Biochemist: What are the two sequences?

Structural biologist: The target is a DUF5082 domain-containing protein from Ligilactobacillus, possibly just one domain of it: MDREKIAAHARGQNMRTQALQKQSAARDLSGKQIAIEHKIERLEKALSSLSKDLNHANTWKNELLKLKTKGTRGFHGSRRNKANDNVDQTIDKLNSWLDAHKENKEVMTKKLRELQDQSQNMHSKVLALNNEATVLFSSAAYFLNM

The starting binder is an antibody Fv, with heavy and light chains each numbered sequentially: VH: QVQLQQSGAELVRPGTSVKISCKASGYFLIYRPIGWVKQRPGHGLEWIGDISLESGTTNYNEKFKGKATLTADTSSSTAYMQLSSLTSEDSAVYFCATYNFYLSYWGQGTTLTVSS VL: DIQMTQSSSSFSVSLGDRTTITCKASEDIFQGVAWFQQKPGNAPRLLISGASYLRTGVPSRFSGSGSGKDYTLSITSLQTEDVATYYCQQYYSRSITFGGGTKLEIK

Folding the sequences together gives this model.
Amino acid sequence: MDREKIAAHARGQNMRTQALQKQSAARDLSGKQIAIEHKIERLEKALSSLSKDLNHANTWKNELLKLKTKGTRGFHGSRRNKANDNVDQTIDKLNSWLDAHKENKEVMTKKLRELQDQSQNMHSKVLALNNEATVLFSSAAYFLNM
Amino acid sequence: QVQLQQSGAELVRPGTSVKISCKASGYFLIYRPIGWVKQRPGHGLEWIGDISLESGTTNYNEKFKGKATLTADTSSSTAYMQLSSLTSEDSAVYFCATYNFYLSYWGQGTTLTVSS
Amino acid sequence: DIQMTQSSSSFSVSLGDRTTITCKASEDIFQGVAWFQQKPGNAPRLLISGASYLRTGVPSRFSGSGSGKDYTLSITSLQTEDVATYYCQQYYSRSITFGGGTKLEIK
């Protein structure tokens, strides 16, 4: 085997080794992407549940406000005023709950976007690594058959 | 809960066009593209393409370029697929689904019948 | 495009049996496989993503495995509600493709 064929064989083996390393990195990164997709699924379900609860709480608040506007049925104004005070206290608690969970919804939405971007970036990198490996395998085959 | 509601069944003549809608409900669908799939009896499932409701960015299966046109109305969270120059080969059930690499939440399907 | 082949178009199986459905890709797809169940008149239902990640609400008798080009969906104790057509989908490529489907029937 002449010196030129020995050098080509060594070059081909090196390219094959690099290709195998890129495939291994792509496989590892694909596994990490699956873990991120699991987090996305849990977060999407949590956000859907939170959005439903916020809508329900708003509906209930509006119904409590209707009870206040129907004010003074009956002959005891002071008893009706105590009932209105109890409704006001409940509405105040609902408003506090709504404000806190609206902020939680915003934080969770930002996190969902971050995870989706992370997953997209991982997928693009997996594709790039495997395209690079394919090119290296083709080049390695050329040099190994010289 | 995430829901995709598609427009109803269509019976149309060859050579015409049809537009199928897919209305998304649920907070998070604006962050996922909508994919479209064709299903004919005995032919399985074919990916047509996808569209971002947020940006309007589209990707098409090369087989369906010129046949399908995907559009979106972000304000109504609705994706549309227009099929043009209809033939009997276009008779199928068409699905929309949320898409981020794989299809996950599916619409109920829209049956298209192209009949002469 | 990456071709996905489901070599069996149908199986006849007994209730309670273990069943394995296979899907072969034309090139390595690095766990970029999803599995769907479809009953007549219904939309497909996502069962598994990432070759082996069981989606929430899917019974634990379903499982997925595989690597490289070769992937499987397993059902360990077949029940009457599992009678359906099962599709694989590769999503390693942006041009996603489906297998031809495998229909499970009860003996």
């Amino acid at each position: 085997m002449d010196r030129e064929k020995i050098a080509a064989h060594a070059r081909g083996q090196n390219m094959r080794t690099q290709a195998l390393q890129k495939q291994s990195a792509a496989r590892d990164l694909s596994g990490k992407q699956i873990a991120i997709e699991h987090k996305i699924e849990r977060l999407e379900k949590a956000l859907s549940s939170l959005s439903k609860d916020l809508n329900h709480a708003n509906t209930w608040k509006n119904e409590l406000l209707k009870l206040k506007t129907k004010g003074t049925r009956g002959f005891h104004g002071s008893r009706r005023n105590k009932a209105n005070d109890n409704v006001d206290q409940t509405i105040d608690k609902l408003n506090s709950w709504l404000d806190a969970h609206k902020e939680n919804k915003e934080v969770m939405t930002k996190k969902l976007r971050e995870l989706q971007d992370q997953s997209q970036n991982m997928h693009s990198k997996v594709l790039a690594l495997n395209n690079e490996a394919t090119v290296l395998f083709s080049s390695a085959a050329y040099f190994l058959n010289m | 809960q995430v829901q995709l509601q598609q427009s109803g069944a269509e019976l149309v003549r060859p050579g015409t066009s049809v537009k199928i809608s897919c209305k998304a409900s649920g907070y998070f669908l604006i962050y996922r593209p909508i994919g479209w799939v064709k299903q004919r009896p005995g032919h399985g499932l074919e990916w047509i393409g996808d569209i971002s409701l947020e940006s309007g960015t589209t990707n098409y299966n090369e087989k369906f370029k010129g046949k399908a046109t995907l559009t979106a109305d972000t304000s109504s969270s609705t994706a549309y697929m227009q099929l043009s120059s209809l033939t009997s080969e276009d008779s199928a059930v068409y699905f929309c689904a949320t898409y981020n690499f794989y299809l996950s939440y599916w619409g109920q399907g829209t049956t298209l019948t192209v009949s002469s | 495009d990456i071709q996905m082949t489901q070599s069996s178009s149908s199986f006849s199986v007994s209730l309670g049996d273990r069943t394995t459905i296979t899907c072969k890709a034309s090139e390595d797809i690095f766990q970029g496989v999803a599995w769907f169940q479809q009953k007549p008149g219904n939309a497909p239902r996502l069962l598994i993503s990432g070759a082996s990640y069981l989606r929430t609400g899917v019974p634990s008798r379903f499982s997925g495995s595989g690597s490289g080009k070769d992937y499987t969906l397993s059902i360990t104790s077949l029940q009457t509600e599992d009678v359906a057509t099962y599709y694989c989908q590769q999503y390693y490529s942006r041009s996603i493709t489906f297998g031809g489907g495998t229909k499970l029937e009860i003996k």

Biochemist: Where is the site?

Structural biologist: On the target's helices, spanning Q23 to S51 and K105 to N130. It mixes charged residues such as E37, E41 and R113 with hydrophobic ones such as I34, L47 and V126. All structures and binding effects here are computed predictions, not measurements. The starting design, our initial incumbent, has no reliable placement on the target.

Biochemist: What does heavy Y31R/light Y53R do?

Structural biologist: Predicted affinity decreases. Aromatic rings in CDR-H1 and CDR-L2 give way to flexible positive side chains, but with the placement uncertain before and after, contacts cannot explain why.

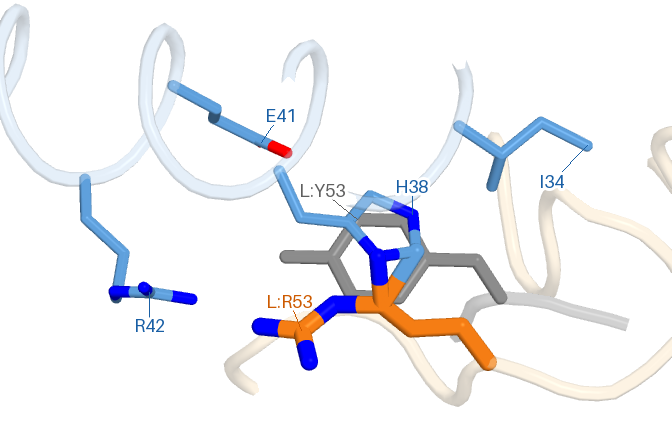
Light Y53R is shown near target I34, H38, E41 and R42, with the old side chain gray, the new one orange and target residues blue. These views use one predicted model apiece and draw its polar contacts as dashes; the description keeps to bonds found in a majority of the models.

Biochemist: And light F30T/R55N?

Structural biologist: The score is about the same. Small polar residues replace a ring in CDR-L1 and a charge in CDR-L2, and the antibody still finds no settled position.

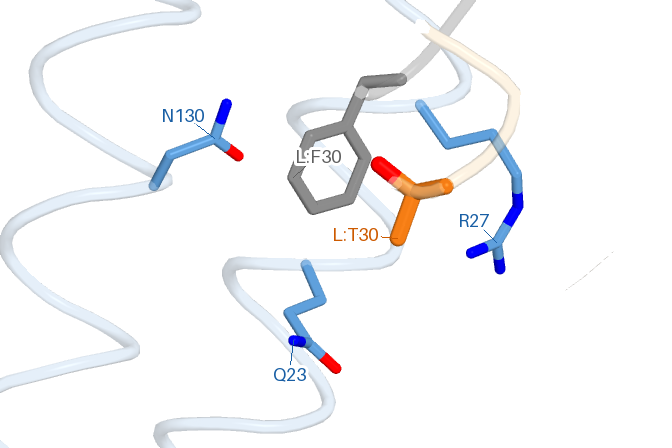
Light F30T appears with target Q23, R27 and N130.

Biochemist: What about light Y53L?

Structural biologist: It is predicted to bind worse. Leucine lacks tyrosine's ring and hydroxyl, but there is no trustworthy interface in which to trace the loss.

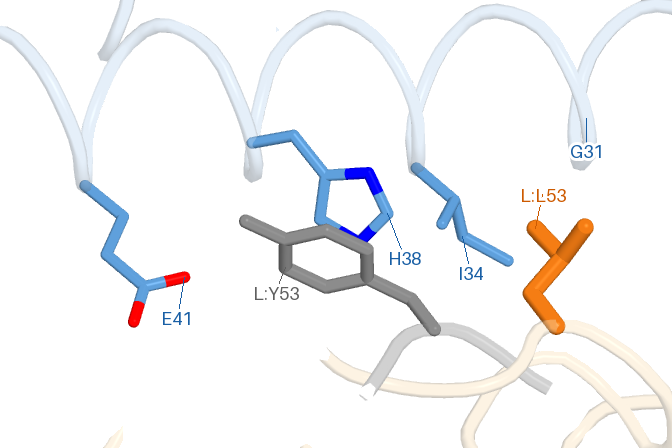
Light Y53L is drawn beside target G31, I34, H38 and E41.

Biochemist: How does heavy F28W fare?

Structural biologist: Predicted affinity is essentially unchanged. A larger ring in CDR-H1 leaves the docking unresolved, so the starting design remains the incumbent.

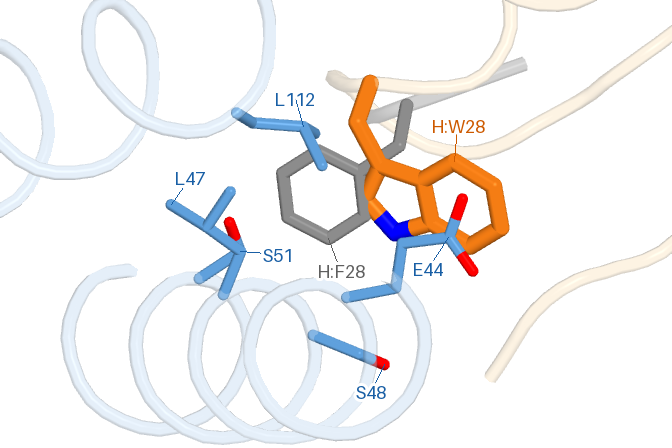
Heavy F28W is shown with target E44, L47, S48, S51 and L112.

Biochemist: And heavy N100R/light Q31L?

Structural biologist: This mutant is strongly favored by the calculation and becomes the incumbent. A well-defined complex emerges. Heavy R100, in CDR-H3, forms a salt bridge with target E37, donates a hydrogen bond to the backbone of Q116, and lies against both residues and I40. Arginine offers reach and charge that asparagine lacks. Light L31, in CDR-L1, puts a hydrophobic side chain against target I34. Either mutation could matter, and they cannot be separated here.

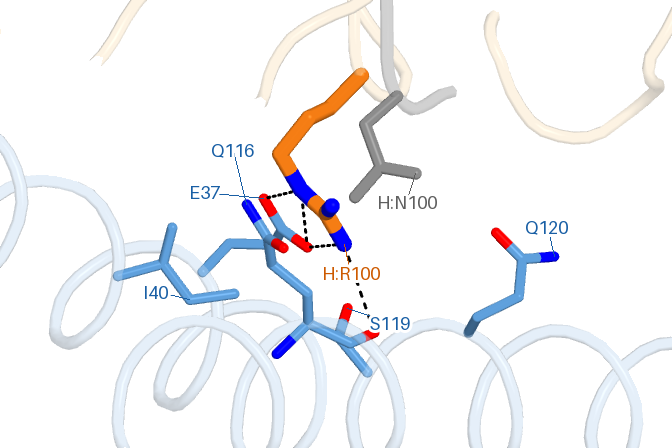
Heavy N100R appears with target E37, I40, Q116, S119 and Q120.

Biochemist: What happens with heavy Y27Q/light Y53T?

Structural biologist: Predicted affinity decreases sharply. Heavy Y27, in CDR-H1, rests against target L47, S51 and K105, whereas glutamine only grazes the latter two. Light 53 meets target H38 as either residue. That suggests the lost hydrophobic cover at heavy 27 is costly, though both mutations may contribute.

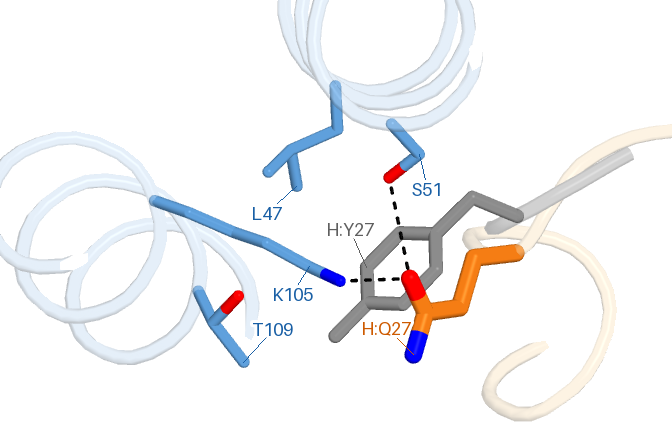
Heavy Y27Q is drawn with target L47, S51, K105 and T109.

Biochemist: And heavy F28H/light F30N?

Structural biologist: The pair is expected to reduce affinity. Heavy H28 keeps phenylalanine's contacts with target E44 and S48, adding L47 and a hydrogen bond to the E44 backbone, while heavy Y27 loses L47. Light F30 spreads across target A26, R27, V126 and N130 and hydrogen-bonds to S30 through backbone; asparagine is left with just a hydrogen bond to S30. Losing that broad packing is a plausible cause, though not an isolated one.

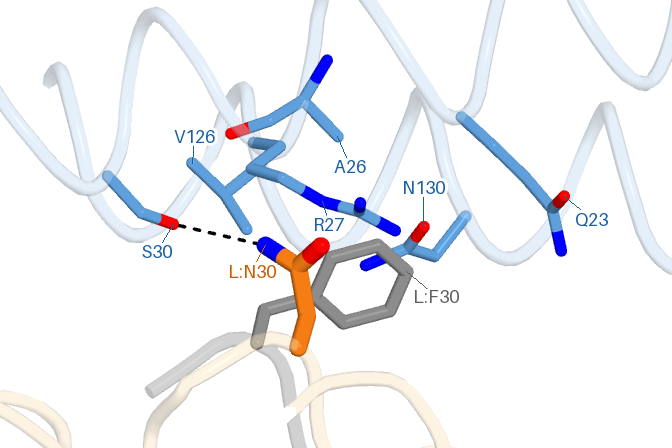
Light F30N is shown among target Q23, A26, R27, S30, V126 and N130.

Biochemist: What does light S49N do?

Structural biologist: The score hardly moves. This framework serine makes no consistent contact, and the longer asparagine reaches target H38 with a hydrogen bond. Heavy F101 meanwhile loses target Q120, perhaps offsetting the gain. The incumbent stays.

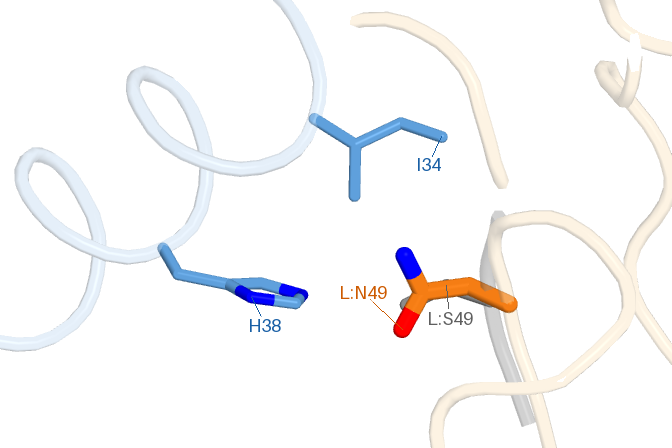
Light S49N appears beside target I34 and H38.

Biochemist: What about heavy Y99G?

Structural biologist: It is predicted to bind better, so it is carried forward. The contacts do not explain this: neither residue persistently touches the target, and neighboring heavy R100 loses its packing against target E37 and I40. Glycine might let CDR-H3 adopt a less strained shape, but that is conjecture.

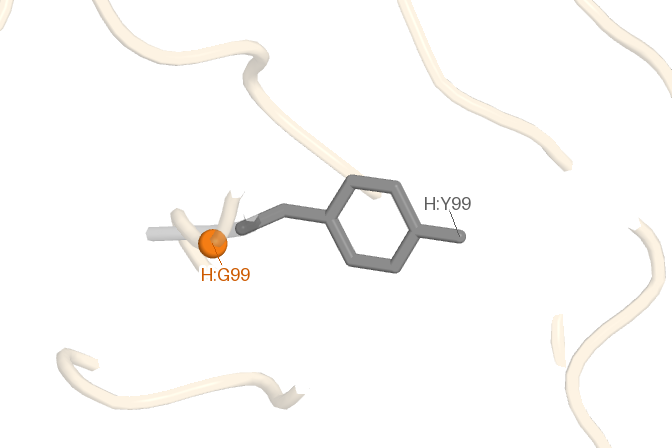
Heavy Y99G is shown with no target residue close enough to draw.

Biochemist: And light Y91F?

Structural biologist: Predicted affinity increases, making this the incumbent. The CDR-L3 tyrosine only brushes target H123, whereas phenylalanine settles against I34, which plausibly suits a ring without a hydroxyl. Heavy R100 regains its packing against target E37 and I40, and heavy Y102 gains a hydrogen bond to E41. In exchange, light L31 loosens from target I34, light Y53 loses a hydrogen bond to H38, and light R55 loses packing against E41. The benefit may therefore reflect a wider readjustment.

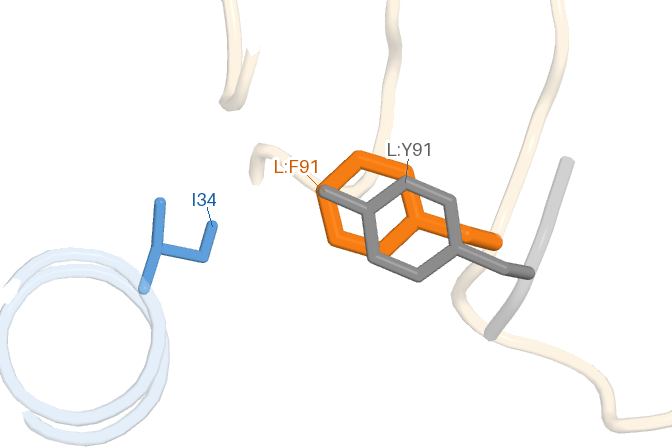
Light Y91F is drawn against target I34.

Biochemist: How does heavy R32Y compare?

Structural biologist: It is level by the score and is not kept. The CDR-H1 arginine forms salt bridges with target E41 and E44; tyrosine instead leans on E44 and hydrogen-bonds to it and Q116. Heavy Y102 switches its hydrogen bond from target E41 to E37, heavy Y105 bonds to E44, and heavy F101 touches Q120, while heavy R100 loses packing against E37 and I40. These trades seem to balance.

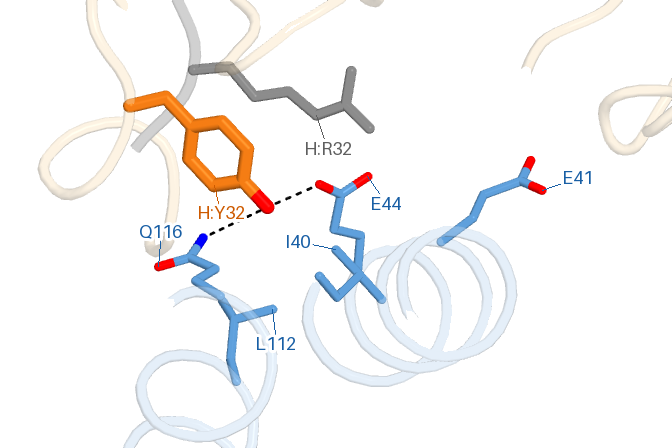
Heavy R32Y appears with target I40, E41, E44, L112 and Q116.

Biochemist: And heavy Y102R/light Y53S?

Structural biologist: That mutant is predicted to bind far worse. In the incumbent, heavy Y102 of CDR-H3 lies against target E41 and hydrogen-bonds to it, while light Y53 rests on H38. With both rings replaced, the antibody no longer docks reliably, and the loss cannot be assigned to either mutation.

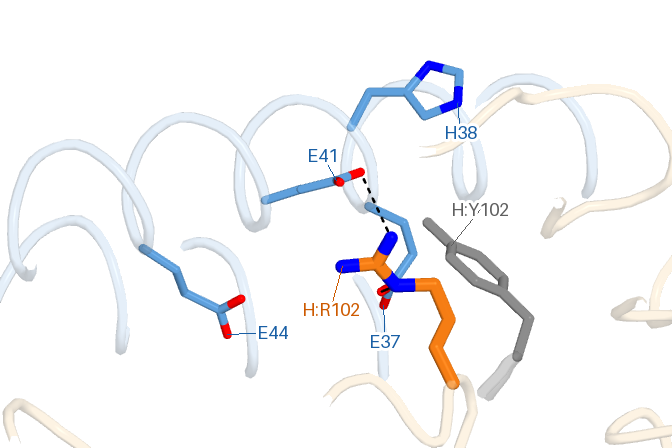
Heavy Y102R is shown with target E37, H38, E41 and E44.

Biochemist: What about light L31I?

Structural biologist: Predicted affinity holds steady. Leucine now only skims target R27, G31 and I34, and isoleucine sits more firmly against I34, but heavy R32 loses its salt bridge with E41. Either hydrophobic shape appears acceptable, and leucine stays.

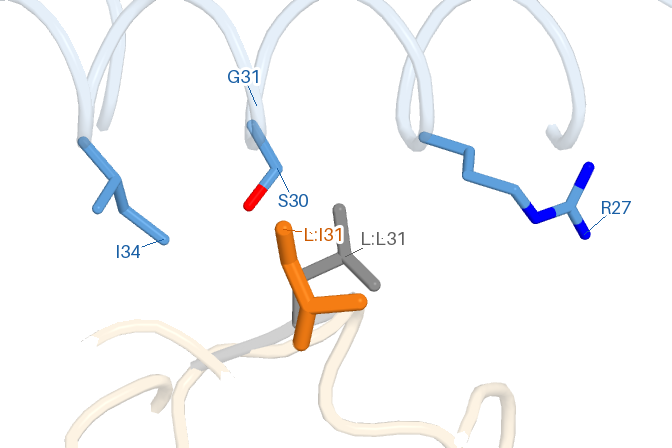
Light L31I is drawn near target R27, S30, G31 and I34.

Biochemist: And light Y53I?

Structural biologist: The calculation has no real preference. Isoleucine preserves the contact with target H38, while heavy Y102 gains a hydrogen bond to H38 and light Y92 touches V126. Leucine was disfavored here, but in the starting design, which had no settled interface.

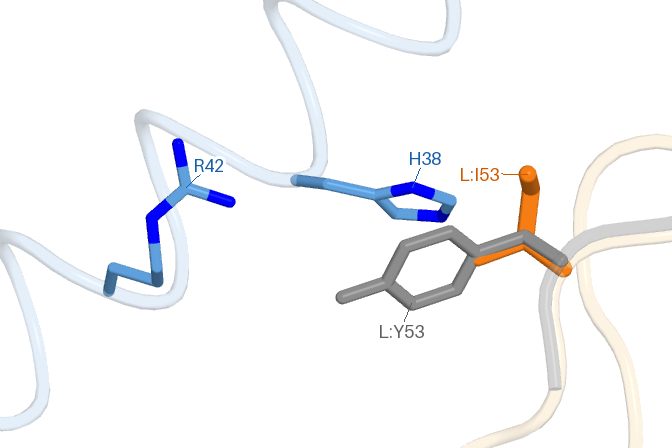
Light Y53I appears beside target H38 and R42.

Biochemist: What does light Y53T do alone?

Structural biologist: It is predicted to bind about equally well, so tyrosine stays. Threonine also meets target H38, with added packing from heavy R32 against E44 and light Y92 against V126. This points toward heavy Y27Q as the cause of the earlier pair's drop, although the incumbent has changed since.

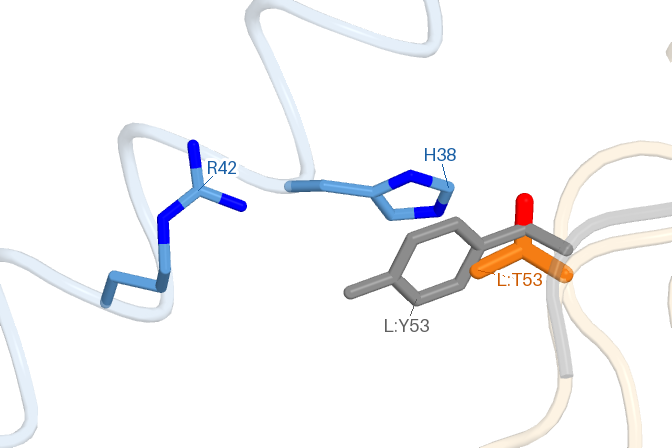
Light Y53T is shown with target H38 and R42.

Biochemist: And heavy Y27M?

Structural biologist: The score is much the same, and the incumbent stands. Tyrosine contacts target L47 and K105 and hydrogen-bonds to T109; methionine merely grazes S48, and heavy R32 loses its bridge to E41. However, heavy F28 takes over target L47, heavy Y31 reaches L112, and light Y92 meets V126. The ring at heavy 27 thus seems dispensable when neighbors compensate.

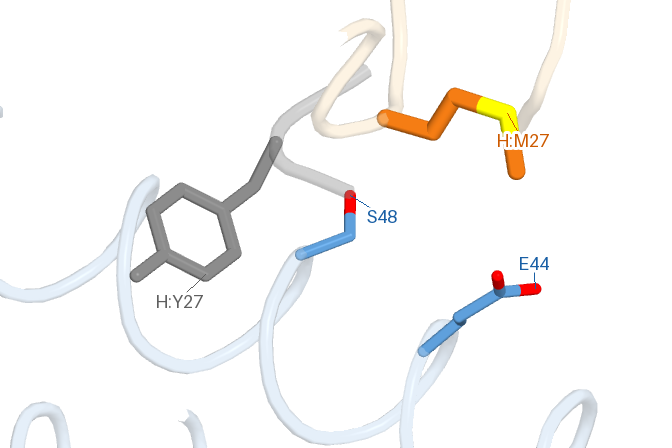
Heavy Y27M is drawn near target E44 and S48, with the old binder overlaid on the new pose.

Biochemist: What about heavy R32Y/Y102R?

Structural biologist: It is markedly inferior by the score. Heavy Y32 trades the salt bridges for packing and a hydrogen bond at target E44, while heavy R102 gives up tyrosine's hold on E41 and finds no lasting partner. The antibody shifts: heavy Y27 loses target K105 and T109, and heavy Y31 loses T109, despite new contacts with S48, L47 and E41 from heavy Y27, F28 and R100, respectively. Since heavy R32Y alone is neutral, heavy Y102R is the likely cause, at least in this combination. Nearby glutamates do not guarantee an arginine a salt bridge.

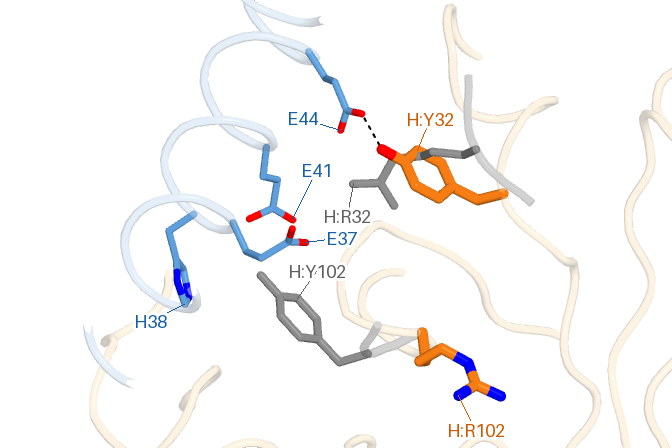
Heavy R32Y/Y102R is shown with target E37, H38, E41 and E44.

Biochemist: Which design is best overall?

Structural biologist: The incumbent carrying heavy Y99G/N100R and light Q31L/Y91F. It has a confidently modeled interface and is predicted to bind far better than the start: VH: QVQLQQSGAELVRPGTSVKISCKASGYFLIYRPIGWVKQRPGHGLEWIGDISLESGTTNYNEKFKGKATLTADTSSSTAYMQLSSLTSEDSAVYFCATGRFYLSYWGQGTTLTVSS VL: DIQMTQSSSSFSVSLGDRTTITCKASEDIFLGVAWFQQKPGNAPRLLISGASYLRTGVPSRFSGSGSGKDYTLSITSLQTEDVATYYCQQFYSRSITFGGGTKLEIK

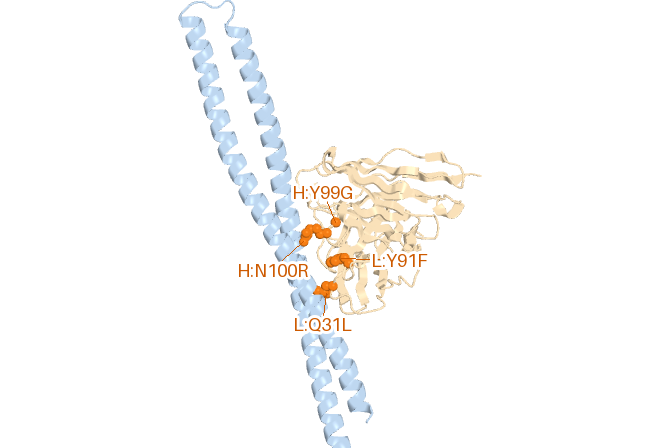
The whole final complex shows the target in pale blue, the binder in pale orange and side chains that differ from the start as orange spheres.

Biochemist: So what does this target want from a binder?

Structural biologist: The predictions favor well-placed polar partners for its acidic patch: heavy R100 at target E37, heavy Y102 at E41, and heavy R32 at E41 and E44, where tyrosine also serves. Light R55 adds a salt bridge to target E41, and heavy E54 pairs with R113.

Around these, they favor hydrophobic and aromatic surfaces: light F91 at target I34 with leucine or isoleucine nearby at light 31, light F30 across A26 and V126, light Y92 at L127, heavy F101 at H123, and the CDR-H1 rings toward L47 and T109. Glycine is preferred to tyrosine at heavy 99, and light 53 accepts tyrosine, isoleucine or threonine against target H38 once the interface is formed.

They argue against arginine at heavy 102 and, more tentatively, against glutamine at heavy 27 or asparagine at light 30, all judged from paired mutations.